# Nanobody substitutions against Prochlorococcus purine nucleoside phosphorylase

## The starting design

The starting design was a 121-residue nanobody directed at purine nucleoside phosphorylase from Prochlorococcus.

Target sequence: MYFSKDEIYIQNKKFEYYSSPILSQNNFKHAYFTKSCSEKFLPLLGNHFKENSINCVSNQIHSNVIVFGSHSHKGTKTDADGLFGNKCSQNLWVYTADCMPIFFADKRTRNVAILHCGRKGLEKKIIKNLVKIFDTFGTSRDDLLVAIGPAISKEHYLVDKMTLKEFYRKAENKNITFRLTKPKKDFCFRYSNNFREQKLNQLDLKRSAYRQLLNENIAHTNIDISNLCTYKFNNEFYSWRRSKTISRQWNLICS

Starting nanobody: QVQLQESGGGLVQPGGSLRLSCAASGRTFGIISMSWFRQAPGKEREFVAVAIWIIDDDFYADSVQGRFTVSRDDAKNTVYLQMNSLKPEDTAVYYCAIGILDKSGTRYYYWGQGTQVTVSA

Computed backbone of the complex, before any changes:
């Protein structure tokens, strides 16, 4: 297991979370919480990780929009899928159920950011938008650390062929071709061969995010990636694909 | 300690091919990646290719995409770089690197000594 698992006990409640080796090794306080953390605990857990900090949250809409943490907190939430830590003492939160929580940290300036990034965010290049914001703060690519947290793995993220073609065209600038080996009226073979169809239509969010990070000249040595699948590990994570739940796990990085 | 040994470099004509090898020895448990970088005279070292263990995938710099292929022999802790359609601008010292996550959760990167590739008529 590449990410470390830890626990916190506060007021007779246990909170479990994962942490990225590269972020921990560079002294960035952060956590990918399991089901153990719901929204009502954000003030408690935020204060535990960094006292006297503002908890920044947004209304996530699967966009490519990133806002400064100072402009989006309880009482003044804005529509965005990314938060940039533009001041000290900001706790940046995103909530997920299968989409990737991605943490960014500049080891020189200590600026941080967080993304909620799924299929739509990758298609709309939210990663590129965030890197541009780091550029305006003078961040060098050699100093930019990235951690991709628990998300749905390709084995459990099956989409139709049109969605897959559109995704790779938009997210990776690739044209992929599917050839039918049988006439279209024989789509009944898909029902009798479900396991074969499932392999062919896998969408790999983590791989595509990794490719986009490399395309932004972030060194592969600065990228951490979790192998945890939110669909597979039902005891630890909510998954919308598994159960259509409205419940979410919460993910934190502190400035 | 991990030690890396590159081999397979040499002189080749434009359009030719070479296969580089990088063998890792020593304490090699917890491999997260093996990668290739190159450095031409007077230039900074640049990324060429990486094999990422955890997502079972390989990535390439745009300048070599479609010409270079990385492959692995997990039993030998060895990565290969097959270089096809070589161009004079591929002339460089090629370095192998390995990323390791130790039992305490600390990431380490180790570098080889390099092997010279020269592409000229």
């Amino acid at each position: 297991m590449y990410f470390s698992k830890d626990e916190i006990y506060i007021q007779n409640k246990k909170f479990e979370y994962y942490s990225s080796p590269i972020l921990s090794q560079n002294n960035f306080k952060h956590a990918y919480f399991t089901k153990s953390c719901s929204e009502k605990f954000l003030p408690l857990l935020g204060n535990h990780f960094k006292e006297n900090s503002i908890n920044c949250v947004s209304n996530q809409i699967h966009s490519n929009v990133i806002v400064f943490g100072s402009h989006s907190h309880k009482g003044t939430k804005t529509d965005a899928d990314g938060l940039f830590g533009n001041k000290c003492s900001q706790n940046l939160w995103v909530y997920t159920a299968d989409c990737m929580p991605i943490f960014f940290a500049d080891k020189r300036t200590r600026n941080v950011a967080i993304l909620h990034c799924g299929r739509k965010g990758l298609e709309k290049k939210i990663i590129k938008n965030l890197v541009k914001i780091f550029d305006t703060f003078g961040t060098s690519r050699d100093d930019l650390l990235v951690a991709i947290g628990p998300a749905i793995s390709k084995e459990h993220y099956l989409v139709d062929k049109m969605t897959l073609k559109e995704f790779y065209r938009k997210a990776e600038n690739k044209n992929i071709t599917f050839r039918l080996t049988k006439p279209k009226k024989d789509f009944c073979f898909r029902y009798s061969n479900n396991f074969r169809e499932q392999k062919l239509n896998q969408l790999d969010l983590k791989r595509s995010a990794y490719r986009q990070l490399l395309n932004e000249n972030i060194a592969h040595t600065n990228i951490d990636i979790s192998n945890l699948c939110t669909y597979k590990f039902n005891n630890e994570f909510y998954s919308w694909r598994r159960s259509k739940t409205i419940s979410r796990q919460w993910n934190l990085i502190c400035s | 300690q991990v030690q890396l040994q590159e081999s397979g470099g040499g002189l080749v004509q434009p359009g030719g091919s070479l296969r580089l090898s990088c063998a890792a020895s020593g304490r090699t448990f917890g491999i997260i990646s093996m990668s290739w970088f190159r450095q031409a005279p007077g230039k900074e070292r640049e990324f060429v290719a990486v094999a990422i263990w955890i997502i079972d995938d390989d990535f390439y710099a745009d300048s070599v995409q479609g010409r270079f292929t990385v492959s692995r022999d997990d039993a030998k802790n060895t990565v290969y770089l097959q270089m096809n359609s070589l161009k004079p601008e591929d002339t460089a010292v090629y370095y192998c690197a390995i990323g390791i996550l130790d039992k305490s959760g600390t990431r380490y990167y180790y570098w080889g000594q390099g092997t010279q590739v020269t592409v000229s008529a």

Numbering runs sequentially along each chain and follows no antibody scheme. All structures and binding outcomes here were computed, with no experimental backing.

The nanobody's Ser35 hydrogen-bonded to target His220, which was also flanked by binder Phe37, Phe47 and Val50. CDR2 lay along the target helix bearing Arg207, Tyr210, Arg211 and Leu214. CDR3 reached the target's Tyr2, the helix around Pro21 and the strand carrying Asp224. Each round applied its substitutions to the running best.

## Round 1: I55L/Y109A

Ile55 in CDR2 rested against target Tyr210 and Ile225, and Tyr109 in CDR3 against target Thr221. The variant was predicted to bind far worse, and no reliable pose emerged. Alanine's lack of a ring to cover Thr221 may have mattered, but the two substitutions were not separated.

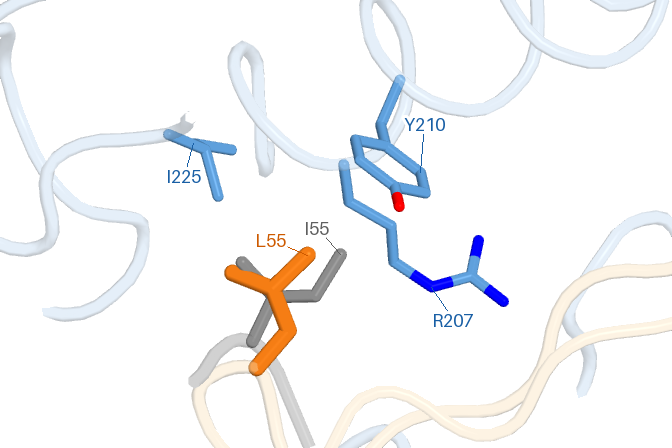
I55L near target Arg207, Tyr210 and Ile225, with the old side chain gray, the new one orange and target residues blue. In every panel, a dashed line is a polar contact in that particular model; a bond that most other predictions lack is treated as absent in the text.

## Round 2: I32N/Y109S

Ile32 in CDR1 only grazed target Tyr2, while Tyr109 covered target Thr221. The variant was modelled as binding far less tightly than the running best and could not be placed with confidence. Both failed variants had shrunk Tyr109, suggesting that its ring was useful, although each carried another substitution.

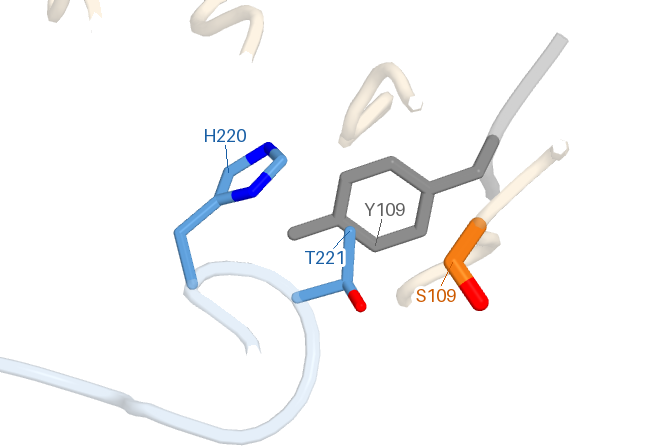
Y109S beside target His220 and Thr221.

## Round 3: I31T/S35A/L101I

In CDR1, Ile31 brushed target Tyr2 and Ser35 hydrogen-bonded to target His220. Leu101 in CDR3 touched target Tyr2 and Pro21. All told, the variant was expected to bind more weakly.

Thr31 gained a backbone hydrogen bond to Tyr2, and Ile101 kept leucine's partners. Ala35, lacking a hydroxyl, lost the bond to His220 and most of the contact, a plausible cause of the decline. Binder Arg107 also stopped packing against target Asp224.

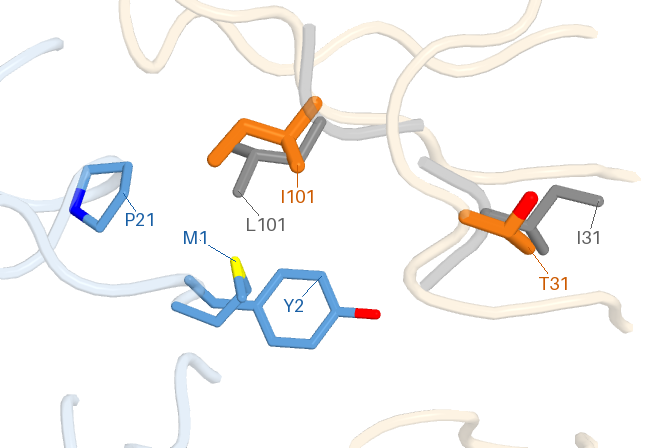
L101I and I31T with target Met1, Tyr2 and Pro21.

## Round 4: I31V/V50K/L101Y

Ile31 lay at the edge of target Tyr2, Val50 in CDR2 against target His220, and Leu101 against target Tyr2 and Pro21. Predicted binding versus the running best was far weaker, with no dependable pose. A long, charged lysine may have fitted poorly beside His220, or tyrosine may have crowded position 101.

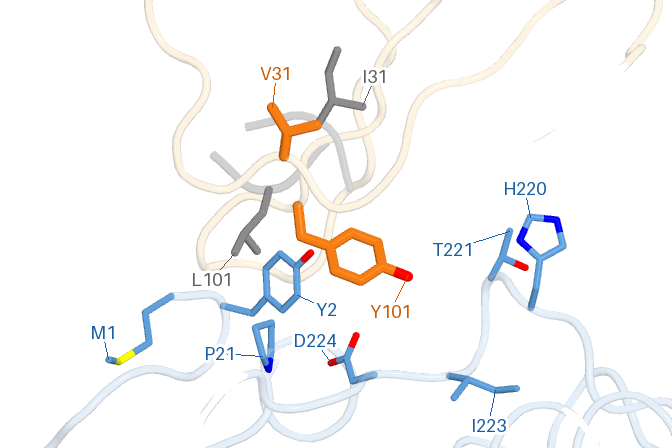
L101Y and I31V with target residues including Tyr2, Pro21 and His220.

## Round 5: S35T/L101T

These substitutions replaced the serine bonded to target His220 and the leucine touching target Tyr2 and Pro21. The variant was computed to bind far worse, and its placement was uncertain. Threonine kept a hydroxyl at 35 but added a methyl that may not have fitted; at 101 it offered less nonpolar surface.

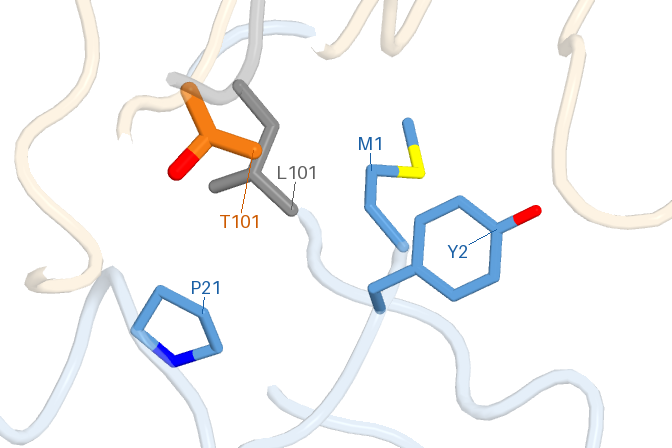
L101T near target Met1, Tyr2 and Pro21.

## Round 6: G30R/I52N

Gly30 in CDR1 had no consistent target contact, and Ile52 in CDR2 leaned on target Tyr210. The variant was predicted to bind far more tightly and became the running best.

Arg30 lay against target Met1 and hydrogen-bonded to its backbone. Asn52 stayed against Tyr210 and added a hydrogen bond, which an amide can make and isoleucine's side chain cannot. Either new interaction could have driven the gain.

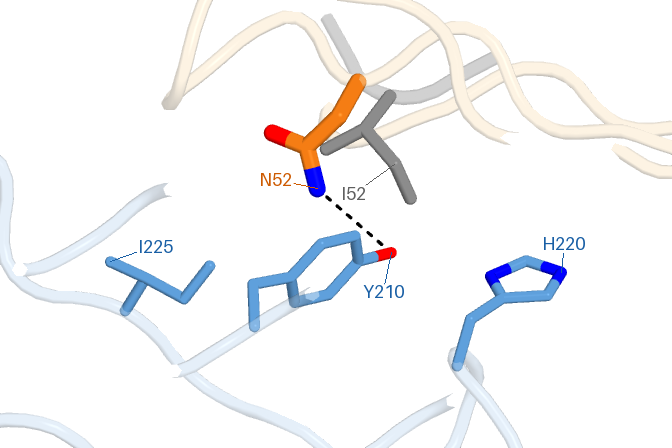
I52N with target Tyr210, His220 and Ile225.

## Round 7: D56Q/L101W/R107Y

Asp56 in CDR2 skimmed target Arg196, and Leu101 touched target Tyr2 and Pro21. Arg107 in CDR3 lay across target Pro21 and Ile22, formed a salt bridge with Asp224, and hydrogen-bonded to Gln25 and the backbone of Thr221 and Ile223. Overall, modelled binding was much weaker, with no credible pose. Tyrosine could not supply the salt bridge, and tryptophan may have been too bulky at 101.

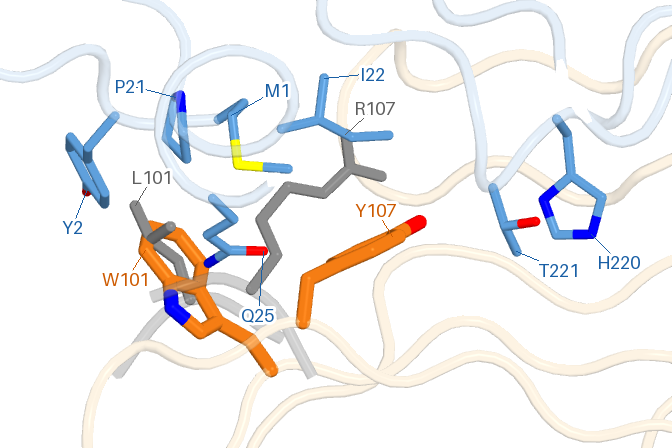
R107Y and L101W with target residues including Tyr2, Pro21, Ile22 and Gln25.

## Round 8: I55A/D57E/R107V

Ile55 touched target Arg207, Tyr210 and Ile225. Asp57 in CDR2 formed salt bridges with target Arg196 and Arg207, and Arg107 with target Asp224. Against the running best, the prediction was far weaker binding, and no pose was trustworthy. Glutamate preserved the charge at 57, so the trimmed side chains at 55 and 107 seemed likelier causes.

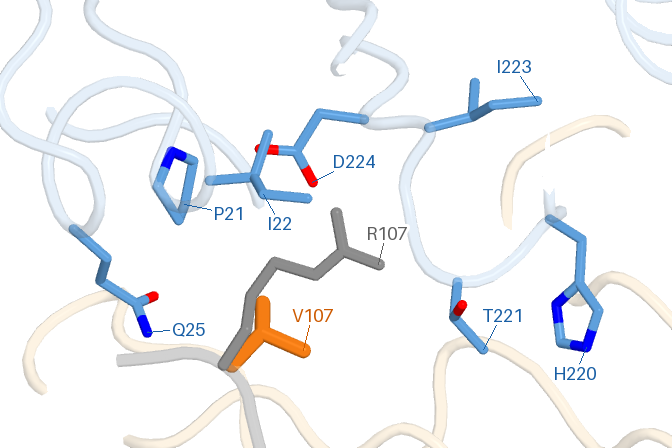
R107V, laid onto the earlier design's pose, with target residues including Pro21, Ile22 and Asp224.

## Round 9: I55L/D57G

Ile55 again started against target Arg207, Tyr210 and Ile225, and Asp57 paired with target Arg196 and Arg207. The variant was expected to bind far worse.

Leu55 kept isoleucine's partners and added target Lys206, whereas Gly57 held no lasting contact. Binder Ile31 also lost a backbone hydrogen bond to target Tyr2. Removing the carboxylate from this positively charged patch was the likeliest explanation.

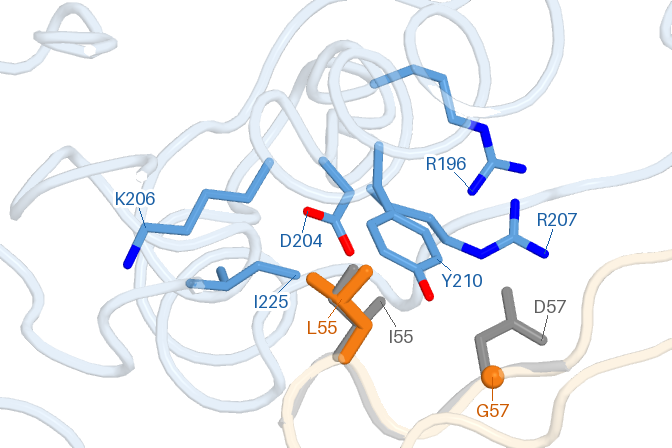
I55L and D57G with target residues including Arg196, Lys206, Arg207 and Tyr210.

## Round 10: I32L/L101I/G105Y

Ile32 now sat against target Tyr2, and Leu101 against target Tyr2 and Pro21. Gly105 in CDR3 made only glancing contact with target Pro21 and Gln25. The variant was modelled as binding more tightly and replaced the running best, retaining G30R/I52N.

Leu32 and Ile101 kept the same partners, while Tyr105 spread across target Met1, Tyr2, Phe3 and Ser4. Binder Arg107 lost its hydrogen bond to the target's Ile223 backbone. The ring's added coverage probably helped, though it was never tested alone.

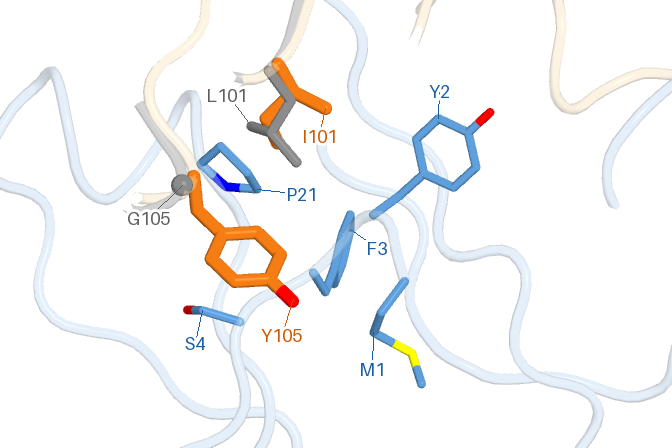
G105Y and L101I with target Met1, Tyr2, Phe3, Ser4 and Pro21.

## Round 11: I54T/R107P

Ile54 in CDR2 contacted target Tyr2, Ile225 and Asn227, and Arg107 linked the target's Pro21 helix to Asp224. Taken together, the substitutions were predicted to weaken binding greatly.

The nanobody adopted a different pose, with Thr54 just reaching target Leu158 and Arg241, and Pro107 against target Asn201. Losing nonpolar surface at 54, along with the charge and hydrogen-bond donors at 107, probably undermined the original fit.

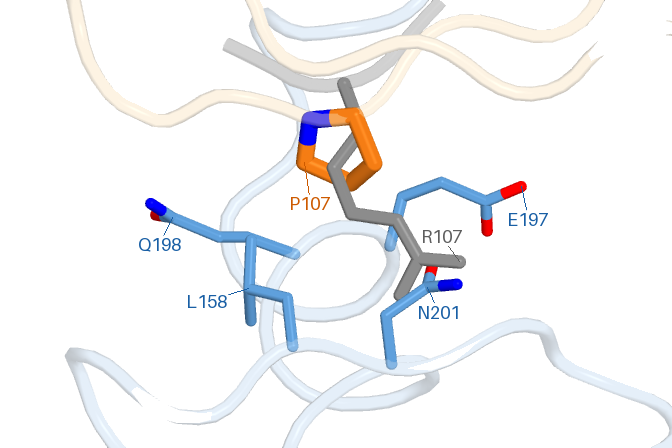
R107P with target Leu158, Glu197, Gln198 and Asn201, the old binder laid onto the new pose.

## Round 12: Y105T/R107N

Tyr105 covered the target's N-terminus from Met1 to Ser4, and Arg107 held its salt bridge to target Asp224. Computed binding was far weaker than for the running best, without a convincing pose. Threonine offered little of the ring's surface, and asparagine lacked arginine's reach and charge, so either could have contributed.

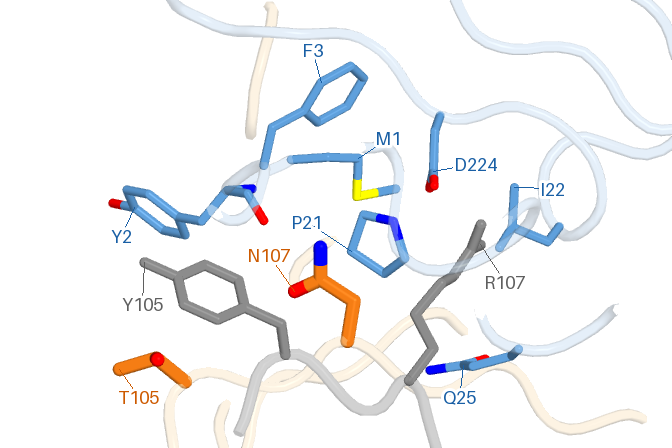
R107N and Y105T with target residues including Tyr2, Phe3, Pro21 and Asp224.

## Round 13: V50H/D56E

Val50 bordered target His220, while Asp56 had no persistent partner. The variant was predicted to bind far worse.

His50 touched target Tyr210, Leu214 and His220 and hydrogen-bonded to Tyr210; Glu56 remained unengaged. The pose shifted, and binder Asp57 gained a salt bridge to target Arg211. However, binder Arg30 and Ile31 lost their hydrogen bonds to the target's N-terminus, and binder Phe37 left His220. The larger residue at 50 may have pushed the nanobody out of place.

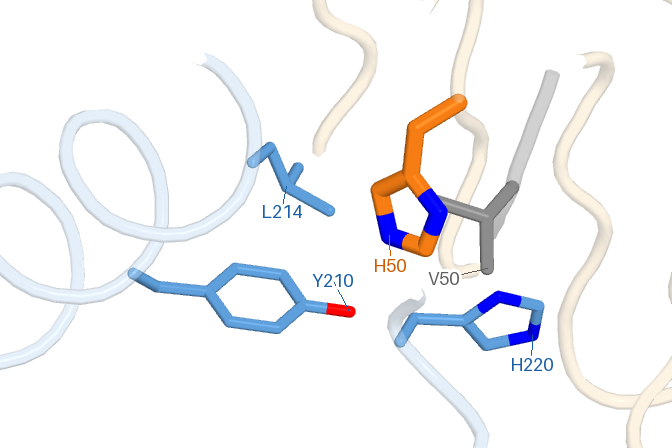
V50H with target Tyr210, Leu214 and His220.

## Round 14: R30W/D56H

Arg30 touched target Met1 and Tyr2 and hydrogen-bonded to the Met1 backbone; Asp56 had no regular contact. The variant was expected to bind much less tightly than the running best.

Trp30 kept only Tyr2, His56 found no partner, and binder Ser35 no longer packed against target His220. Flexible arginine seemed better suited than a rigid ring to reaching Met1, though an effect from position 56 could not be excluded.

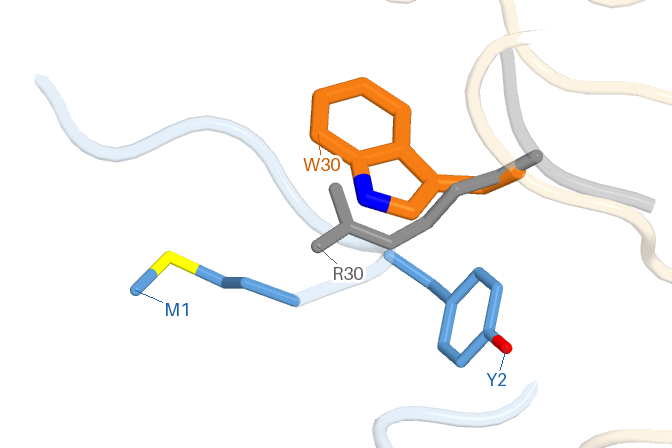
R30W beside target Met1 and Tyr2.

## Round 15: I31L/S33D/D58S

Ile31 bonded through its backbone to target Tyr2, Ser33 in CDR1 lightly touched target His220, and Asp58 in CDR2 had no stable contact. On balance, modelled binding was far weaker, and no pose could be relied on. The old contacts explained little, though a new charge at 33 may have been poorly accommodated.

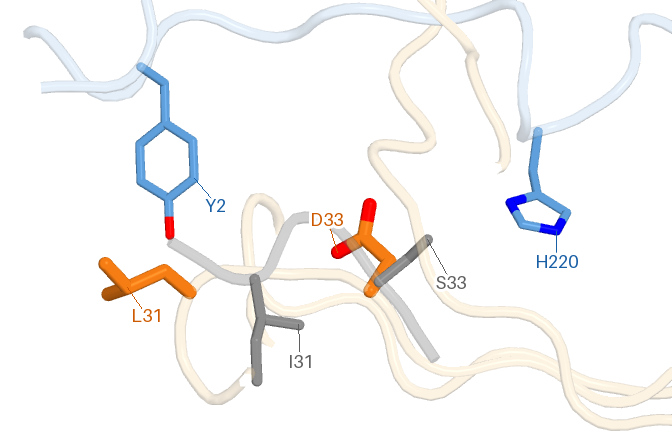
I31L and S33D, laid onto the earlier design's pose, with target Tyr2 and His220.

## Round 16: I55L/D58T

Ile55 lay against target Lys206, Arg207, Tyr210 and Ile225, while Asp58 remained without a partner. Predicted binding was stronger than for the running best, and both substitutions were kept.

Leu55 touched the same residues and Thr58 made no sustained contact, so the contacts did not explain the gain. Leucine's tolerance here suggested that Y109A and D57G had caused the losses in rounds 1 and 9, although the surrounding sequence differed.

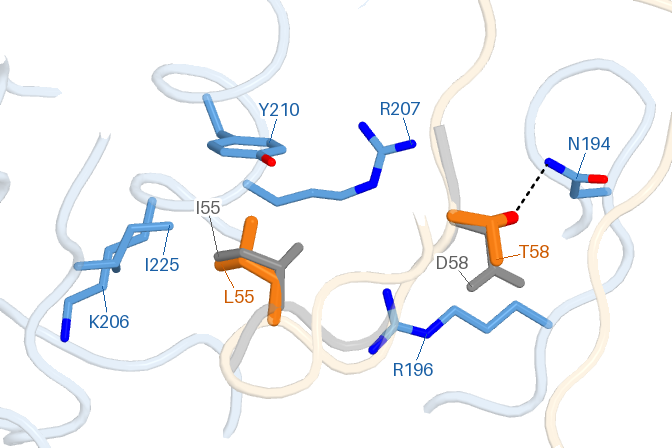
I55L and D58T with target residues including Arg196, Lys206, Arg207, Tyr210 and Ile225.

## The final design

The round 16 variant was the best overall, carrying G30R/I32L/I52N/I55L/D58T/L101I/G105Y. It was predicted to bind far better than the start, with a confidently modelled interface.

Final nanobody: QVQLQESGGGLVQPGGSLRLSCAASGRTFRILSMSWFRQAPGKEREFVAVANWILDDTFYADSVQGRFTVSRDDAKNTVYLQMNSLKPEDTAVYYCAIGIIDKSYTRYYYWGQGTQVTVSA

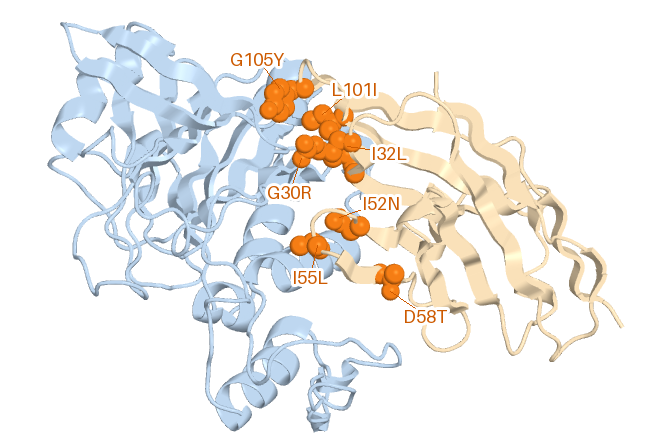
The final complex, with the target pale blue, the binder pale orange and side chains differing from the start as orange spheres.

## What this target wants from a binder

Because substitutions always came in groups, these preferences are inferences. Around target His220, the predictions favor small binder residues, Ser35 for its hydroxyl and Val50 for its compact shape, supported by Phe37 and Phe47. Along the target's Arg207 helix, they favor an acidic Asp57, a hydrogen-bonding Asn52 at Tyr210, aromatic Phe59, and leucine or isoleucine at 55.

The target's N-terminus appears to suit broad coverage from binder Arg30 and Tyr105, with aliphatic residues at 32, 54 and 101 around Tyr2. Binder Arg107 supplies the length and positive charge to span target Pro21 and Asp224, while Tyr109 covers target Thr221.

The predictions argue against replacing binder Arg107, shrinking Tyr109, removing the charge at 57, enlarging position 50, or putting aromatic or polar residues at 101. They favor new contacts that leave the existing pose intact.